# Nanobody variants against a RelE/StbE toxin

The target is a RelE/StbE replicon stabilization toxin from Actinomycetes.

Target sequence: MLYEIEWTAAALRELRKLDKQASRRIALAVTALGSDPRPFGCRALTGLPSGVMRIRVGDYRVVYQVEDTRVVVTVVRVAHRREVYRDL

Starting nanobody, numbered sequentially along the chain: QVQLVESGGGMVQPGGSLRLSCAASGFTFRFYAMSWVRRAPGKGPEWVSTIISNVGTTYYADSVKGRFTISRDNAKNTLYLQMNSLKPEDTALYYCARPTPFGPDGPIYDHWGQGTQVTVSS

Predicted starting complex, target first:
Amino acid sequence: MLYEIEWTAAALRELRKLDKQASRRIALAVTALGSDPRPFGCRALTGLPSGVMRIRVGDYRVVYQVEDTRVVVTVVRVAHRREVYRDL
Amino acid sequence: QVQLVESGGGMVQPGGSLRLSCAASGFTFRFYAMSWVRRAPGKGPEWVSTIISNVGTTYYADSVKGRFTISRDNAKNTLYLQMNSLKPEDTALYYCARPTPFGPDGPIYDHWGQGTQVTVSS
Repeated sequence: MLYEIEWTAAALRELRKLDKQASRRIALAVTALGSDPRPFGCRALTGLPSGVMRIRVGDYRVVYQVEDTRVVVTVVRVAHRREVYRDL
Repeated sequence: QVQLVESGGGMVQPGGSLRLSCAASGFTFRFYAMSWVRRAPGKGPEWVSTIISNVGTTYYADSVKGRFTISRDNAKNTLYLQMNSLKPEDTALYYCARPTPFGPDGPIYDHWGQGTQVTVSS
């Protein structure tokens, strides 16, 4: 089953501000969430609504929400590991 | 079952333009990122450009930035590369390739086309 990938406007802005090599790696990793929204190494984030997950891409973290009933993954944050939880 | 078929290569003078096409089949094209990769004579593969599926975000190697434009038509399952201001160093076999996120320094490509030759010479 393939999940649609959606991006919040904030997450897209964050992606586009990164250096292009990092941005490309992150965008490819996010595309792969469409076929596997819970890949090896993902983590559910505690203290947030159910279905909010995180993956690591180098020094960056991608925070996303999986909605299995809608078959959608929504990317909500893309940030350096030191900053990823600042504005949640 | 996955097939990627490139076309549109040819010979062109420096400063000229070409448009490459890649017909994709055997997978749900709109869900996958796509790349162009080239191999110049006597050299290994060089990544050229990548386009992301749903948002159309594009990435380019520094050597082609500003001259090449990657695009896709999801309704026609076709990937494109518009190449302008061509230089002799752009001479290569150009491949349509499907990237994966696995690799220490970049994507690994799980499927490749046969390539289309681009030759830029006087």

Nothing here has been measured; all structures and effects on binding are computed predictions.

## CDR2 and the target's helical face

The first variant, Thr50His in the binder's CDR2, is predicted to be very harmful compared with the starting design. Thr50 only grazes Arg24 and Leu28 on a target helix, yet with histidine the nanobody can no longer be placed with confidence. There is probably too little room here for an imidazole ring. The starting sequence remains the working design.

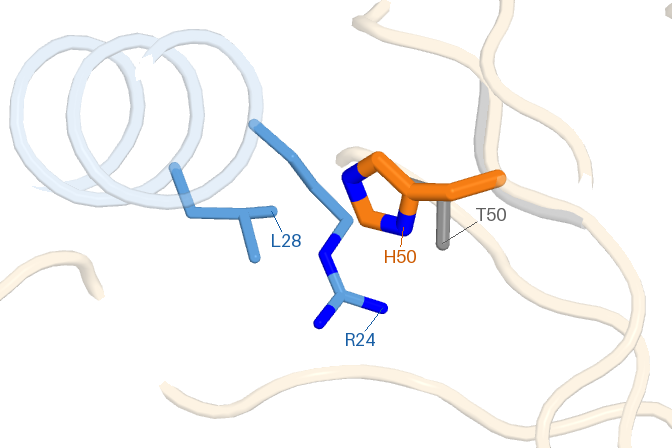
Thr50His beside target Arg24 and Leu28, with the old side chain in gray, the new one in orange and target residues in blue. Each close-up shows one of several predicted models, with close polar atoms joined by dashes; the text goes by what most predictions agree on, which may be fewer bonds.

Ile52Glu, two residues along, is also predicted to be strongly harmful. The isoleucine rests against the methyl group of target Ala27, and the glutamate variant has no reliable binding mode. A carboxylate here would likely shed water without finding a partner to repay that cost, so Ile52 stays.

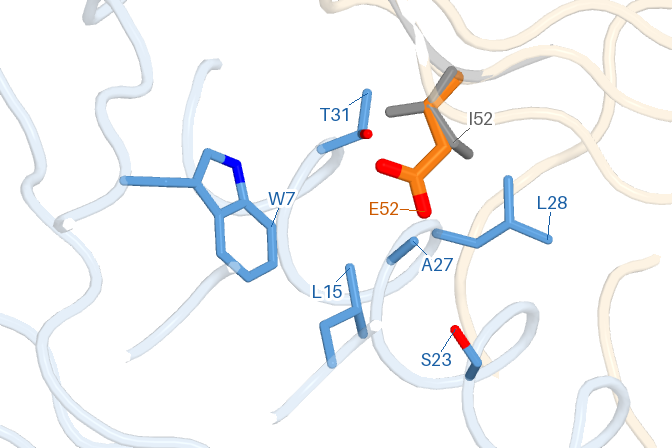
Ile52Glu among target Trp7, Leu15, Ser23, Ala27, Leu28 and Thr31.

## CDR1 and the target's N-terminus

In CDR1, Thr28Tyr is predicted to be helpful. Threonine scarcely reaches Leu2 in the target's N-terminal loop, whereas tyrosine lies against it. The longer aromatic side chain seems to close a gap and give the leucine a broad nonpolar face to rest on. Tyr28 joins the working design.

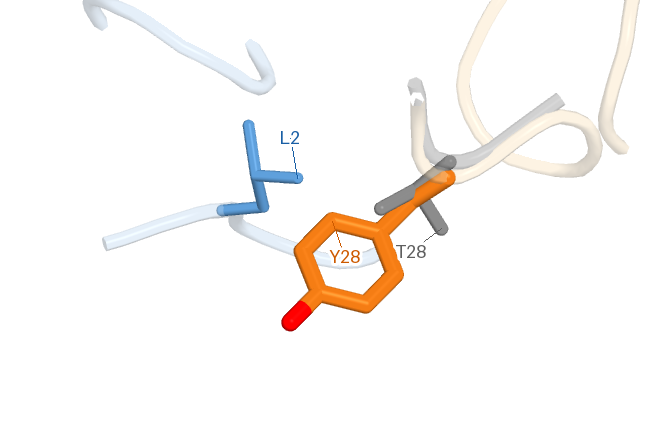
Thr28Tyr next to target Leu2.

Phe31His, in the same loop, is predicted to be severely harmful. Phe31 sits against target Leu2 and Glu4, and with histidine the modelled complex becomes uncertain. Histidine is still a flat ring, but it is smaller and more polar, which suggests that the hydrophobic surface of the phenyl group is what counts. The change is dropped.

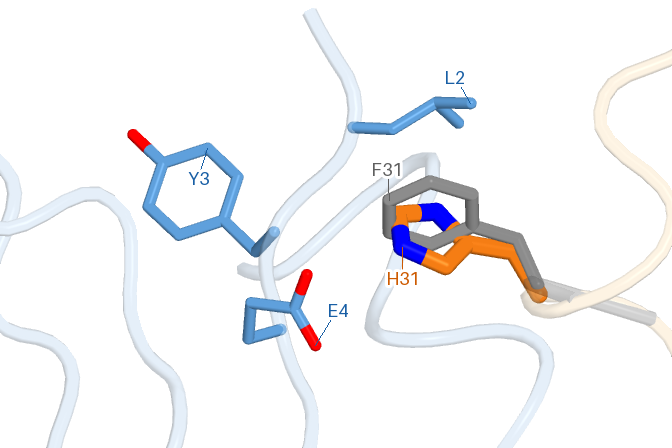
Phe31His with target Leu2, Tyr3 and Glu4.

## Across the target's first strand and the helix

Asn54Phe/Pro101Tyr alters CDR2 and CDR3 together and is predicted to be very harmful. In the working design, Asn54 lies against target Ile5 and hydrogen-bonds to its backbone, while Pro101 nestles against Leu28, Ala29 and Ala32 of the helix. The variant yields no trustworthy complex. Phenylalanine cannot make an amide's hydrogen bonds, and tyrosine may be too large for the proline's place, but either change could be responsible. Neither is kept.

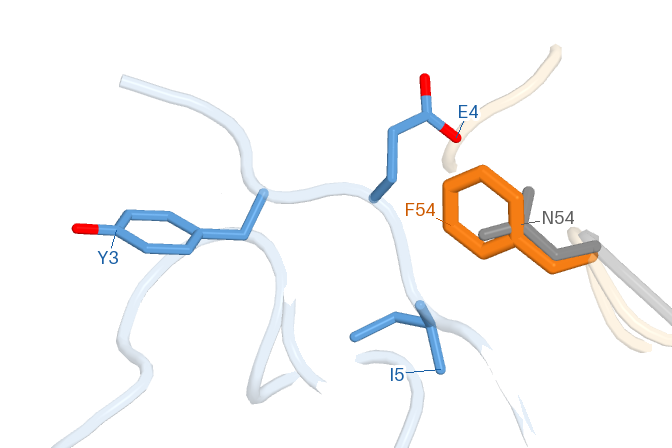
Asn54Phe alongside target Tyr3, Glu4 and Ile5.

At the far end of CDR2, Tyr59Asp is predicted to be highly harmful. Tyr59 stretches over target Ser23, Arg24 and Ala27, hydrogen-bonding to both the side chain and the backbone of Ser23. With aspartate, the nanobody's position is in doubt. An acid near an arginine might look attractive, but this one is probably too short to reach the serine and cannot replace the ring's surface. Tyr59 is retained.

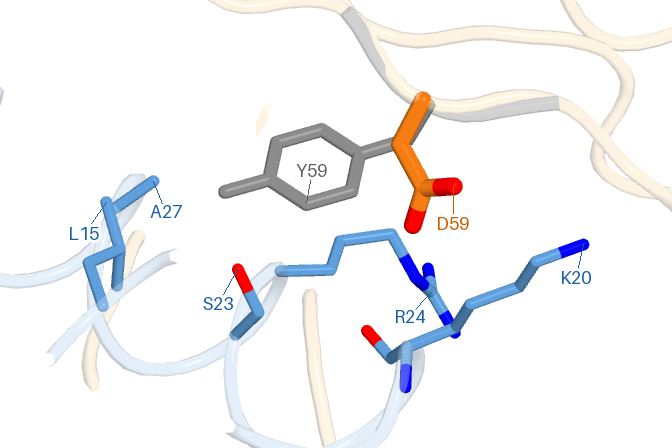
Tyr59Asp with target Leu15, Lys20, Ser23, Arg24 and Ala27.

The CDR3 change Pro107Tyr is predicted to be harmful by a wide margin, and is set aside. Pro107 contacts target Arg24 and Leu28, and no convincing arrangement emerges with tyrosine. The large ring may not fit against the helix, or the loop may depend on proline's rigidity; this variant alone cannot tell the two apart.

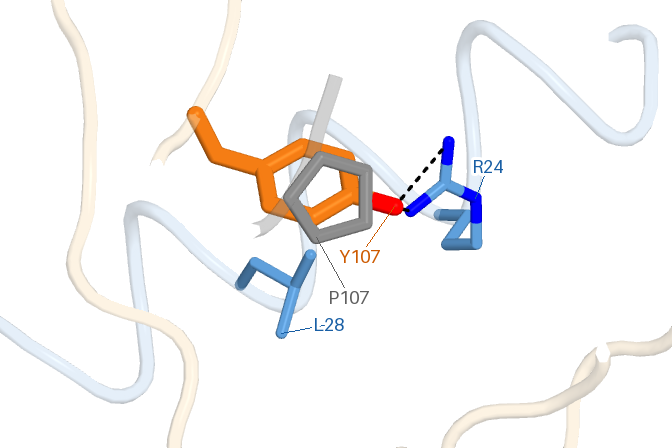
Pro107Tyr facing target Arg24 and Leu28.

Phe31Tyr/Asn54Val, spanning CDR1 and CDR2, is predicted to be strongly harmful. The original residues meet target Leu2 and Glu4 (Phe31) and Ile5 (Asn54), but the new complex is too uncertain to read contacts from. Tyrosine adds a hydroxyl that needs space and a partner, and valine removes a side chain able to hydrogen-bond to the strand. Their effects cannot be separated, and the working design keeps both originals.

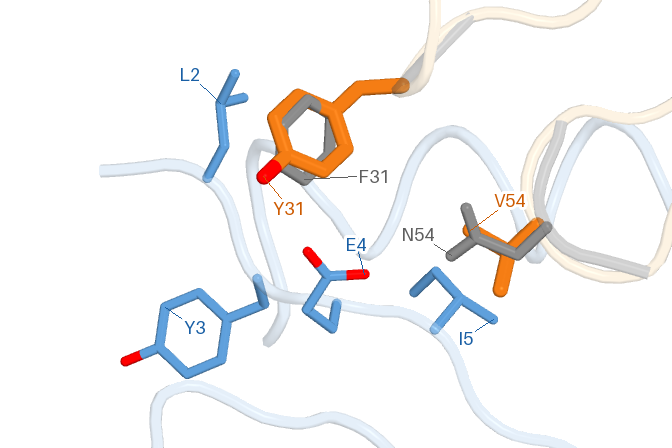
Phe31Tyr/Asn54Val along target Leu2, Tyr3, Glu4 and Ile5.

Back in CDR3, Pro107Ile is predicted to be helpful. Isoleucine meets the same target residues as proline, Arg24 and Leu28, and elsewhere binder Asn54 gains hydrogen bonds to target Trp7 and Thr31. Proline's rigidity therefore looks dispensable, and tyrosine's trouble was more likely its bulk or its hydroxyl. A branched aliphatic group suits the leucine and the arginine's hydrocarbon stem, and may let the nanobody settle a little differently. Ile107 is carried forward with Tyr28.

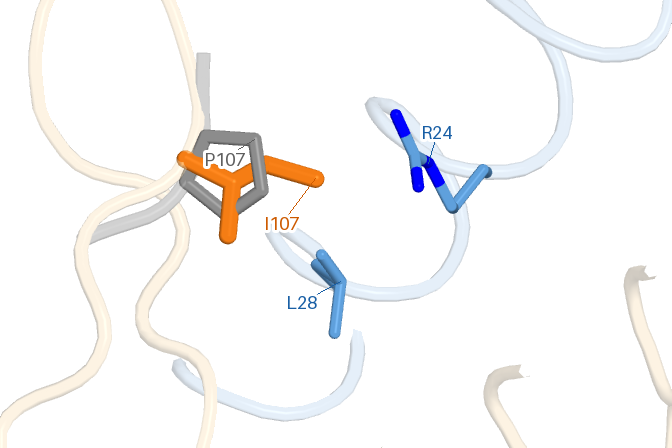
Pro107Ile facing target Arg24 and Leu28.

Phe31Glu in CDR1 is predicted to be very harmful. The ring that covers target Leu2 and Glu4 is gone, and no well-defined complex remains. Glutamate would put a negative charge beside both a leucine and another acid. Taken with the histidine variant, this points to a need for a large nonpolar side chain, and Phe31 stays.

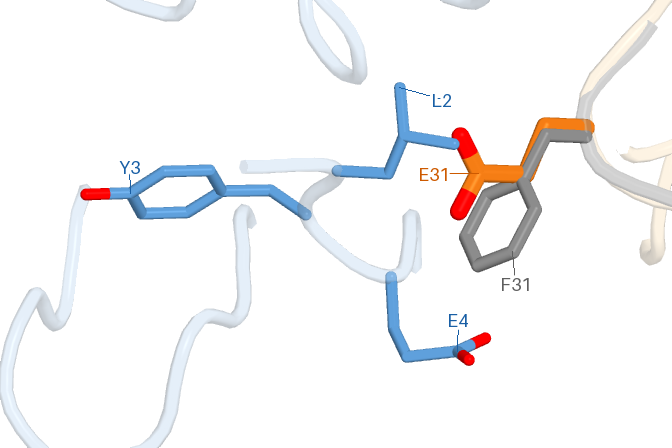
Phe31Glu with target Leu2, Tyr3 and Glu4.

The pair Ile52Leu/Ile107Thr is predicted to be severely harmful and is not adopted. Both isoleucines touch target Leu28, with Ile52 also reaching Ala27 and Ile107 reaching Arg24; their replacements leave the binding mode unresolved. Leucine keeps the hydrophobicity but moves the branch point, while threonine keeps the branching but is shorter and polar. Either could spoil a close fit to the helix, so neither can be blamed alone.

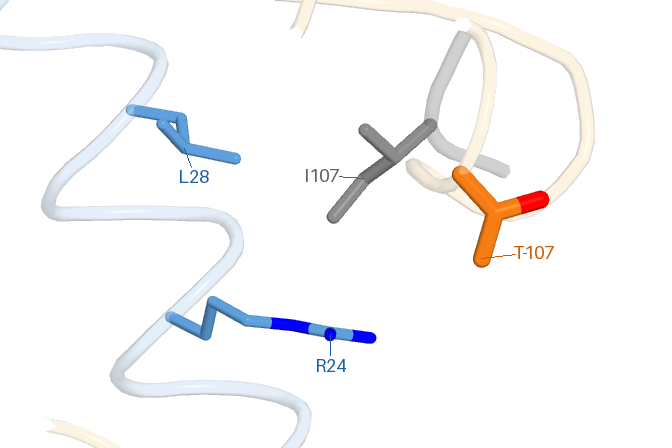
Ile107Thr beside target Arg24 and Leu28.

## CDR3 and the edges of the interface

Pro104Asp, in the middle of CDR3, is predicted to be helpful. Pro104 has no consistent contact with the target, but Asp104 forms a main-chain hydrogen bond with the backbone of Gly58, in a target loop. Binder Tyr59 also picks up target Lys20, while Ile107 loses its contact with Arg24. Because the new bond runs between backbones, the benefit may owe less to the charge than to removing proline, which lacks an amide hydrogen and restricts the loop. Asp104 enters the working design.

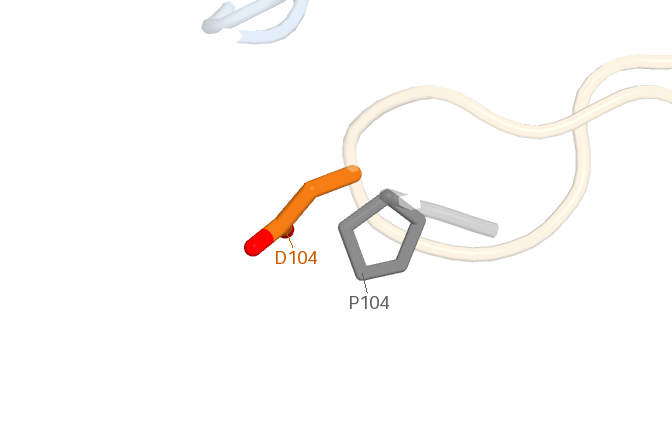
Pro104Asp in close-up, with the old binder laid onto the new pose.

Nearby, Pro101Lys is predicted to be highly harmful. Pro101 now sits against target Ala29 and Ala32, and the lysine variant cannot be positioned reliably. Alanines allow a close approach to the helix but offer nothing to a charge, so a long, flexible cation is probably a poor match. The proline is kept.

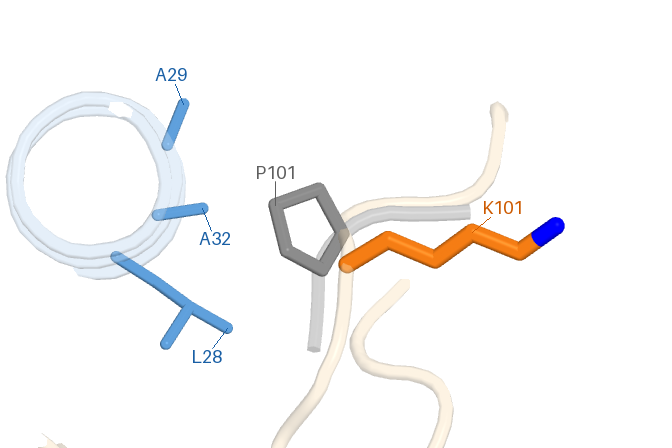
Pro101Lys opposite target Leu28, Ala29 and Ala32.

Arg30His, in CDR1, is predicted to be strongly harmful. Arg30 forms a salt bridge with Glu4 on the target's first strand, and with histidine there is no dependable model of the complex. Shorter and mostly uncharged at neutral pH, histidine is unlikely to preserve that ion pair. Arg30 remains.

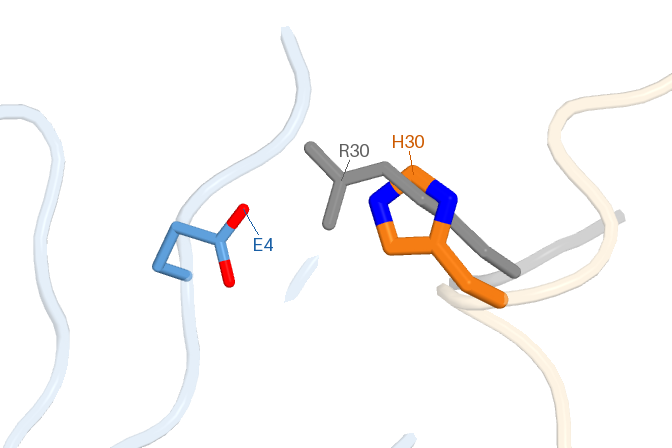
Arg30His next to target Glu4.

The adjacent CDR2 changes Gly56Asp/Thr57Leu are predicted to be helpful. Neither original residue holds a lasting contact with the target, nor does Asp56, and Leu57 only brushes target Leu15. The contacts do little to explain the gain, and it cannot be assigned to either change. Both pass into the working design.

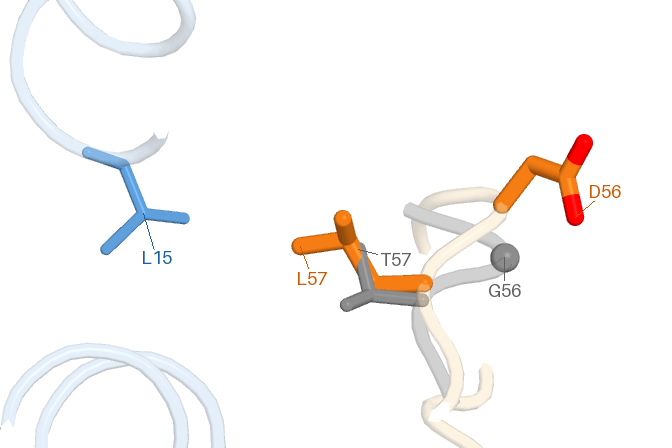
Gly56Asp/Thr57Leu with target Leu15.

Pro101Ala in CDR3 is predicted to be very harmful. Alanine fails to maintain proline's contacts with target Ala29 and Ala32, and binder Asn54 loses its contact with Ile5 and its hydrogen bonds to Trp7 and Thr31. New contacts do not make up for this: Phe31 meets target Tyr3, Tyr59 meets Ala27, and the Asp56 backbone hydrogen-bonds to Arg16. Being small and nonpolar is apparently not enough. The proline ring may both fill the space and hold CDR3 in a shape that seats the other loops, and it stays.

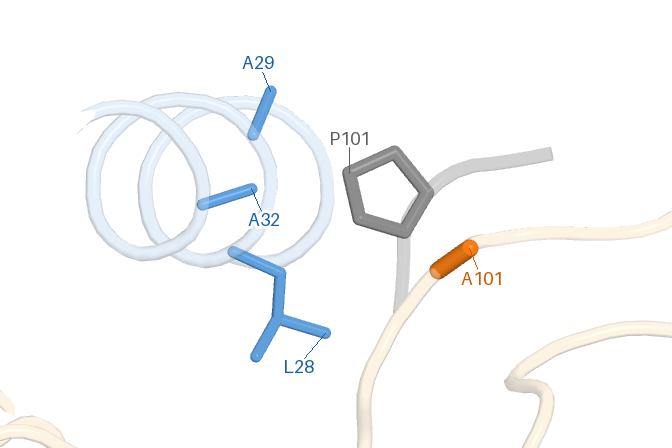
Pro101Ala opposite target Leu28, Ala29 and Ala32.

## The whole interface

The best design of the series carries Thr28Tyr/Gly56Asp/Thr57Leu/Pro104Asp/Pro107Ile. Its predicted binding ranks far above that of the start, and its interface is modelled with confidence.

Final sequence: QVQLVESGGGMVQPGGSLRLSCAASGFYFRFYAMSWVRRAPGKGPEWVSTIISNVDLTYYADSVKGRFTISRDNAKNTLYLQMNSLKPEDTALYYCARPTPFGDDGIIYDHWGQGTQVTVSS

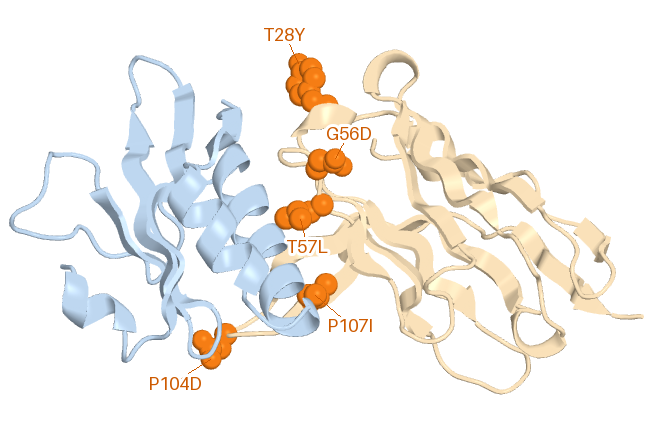
The final complex, with the target in pale blue, the binder in pale orange and side chains that differ from the start as orange spheres.

Against the target's helix, the predictions favor compact nonpolar side chains. Binder Ile52, Pro99 and Ile107 gather around target Leu28, and Pro101 covers Ala29 and Ala32. Isoleucine is preferred to proline at 107, where it touches target Arg24 and Arg25 in the final model, but nothing tried at 101 matches proline. Aromatic residues complete this face, with framework Trp47 against target Arg24 and Tyr59 lying along the helix and hydrogen-bonding to Ser23.

At the target's N-terminus and first strand, they favor Tyr28 and Phe31 over Leu2, and the long positive side chain of Arg30 paired with Glu4. Binder Val55 meets target Trp7 and Leu12, and Asn54 hydrogen-bonds to Trp7 and Thr31, although no variant changes it alone. Toward the edge, they favor aspartate over proline at 104, with the CDR3 backbone bonding to target Gly58 from Asp104 and to Arg25 from Asp105. Asp56 and Leu57 are favored as a pair.

The predictions argue against charged or more polar replacements at binder positions 31, 52, 59 and 101, bulky rings at 50 and 107, trimming Pro101 to alanine, and giving up the salt bridge at 30.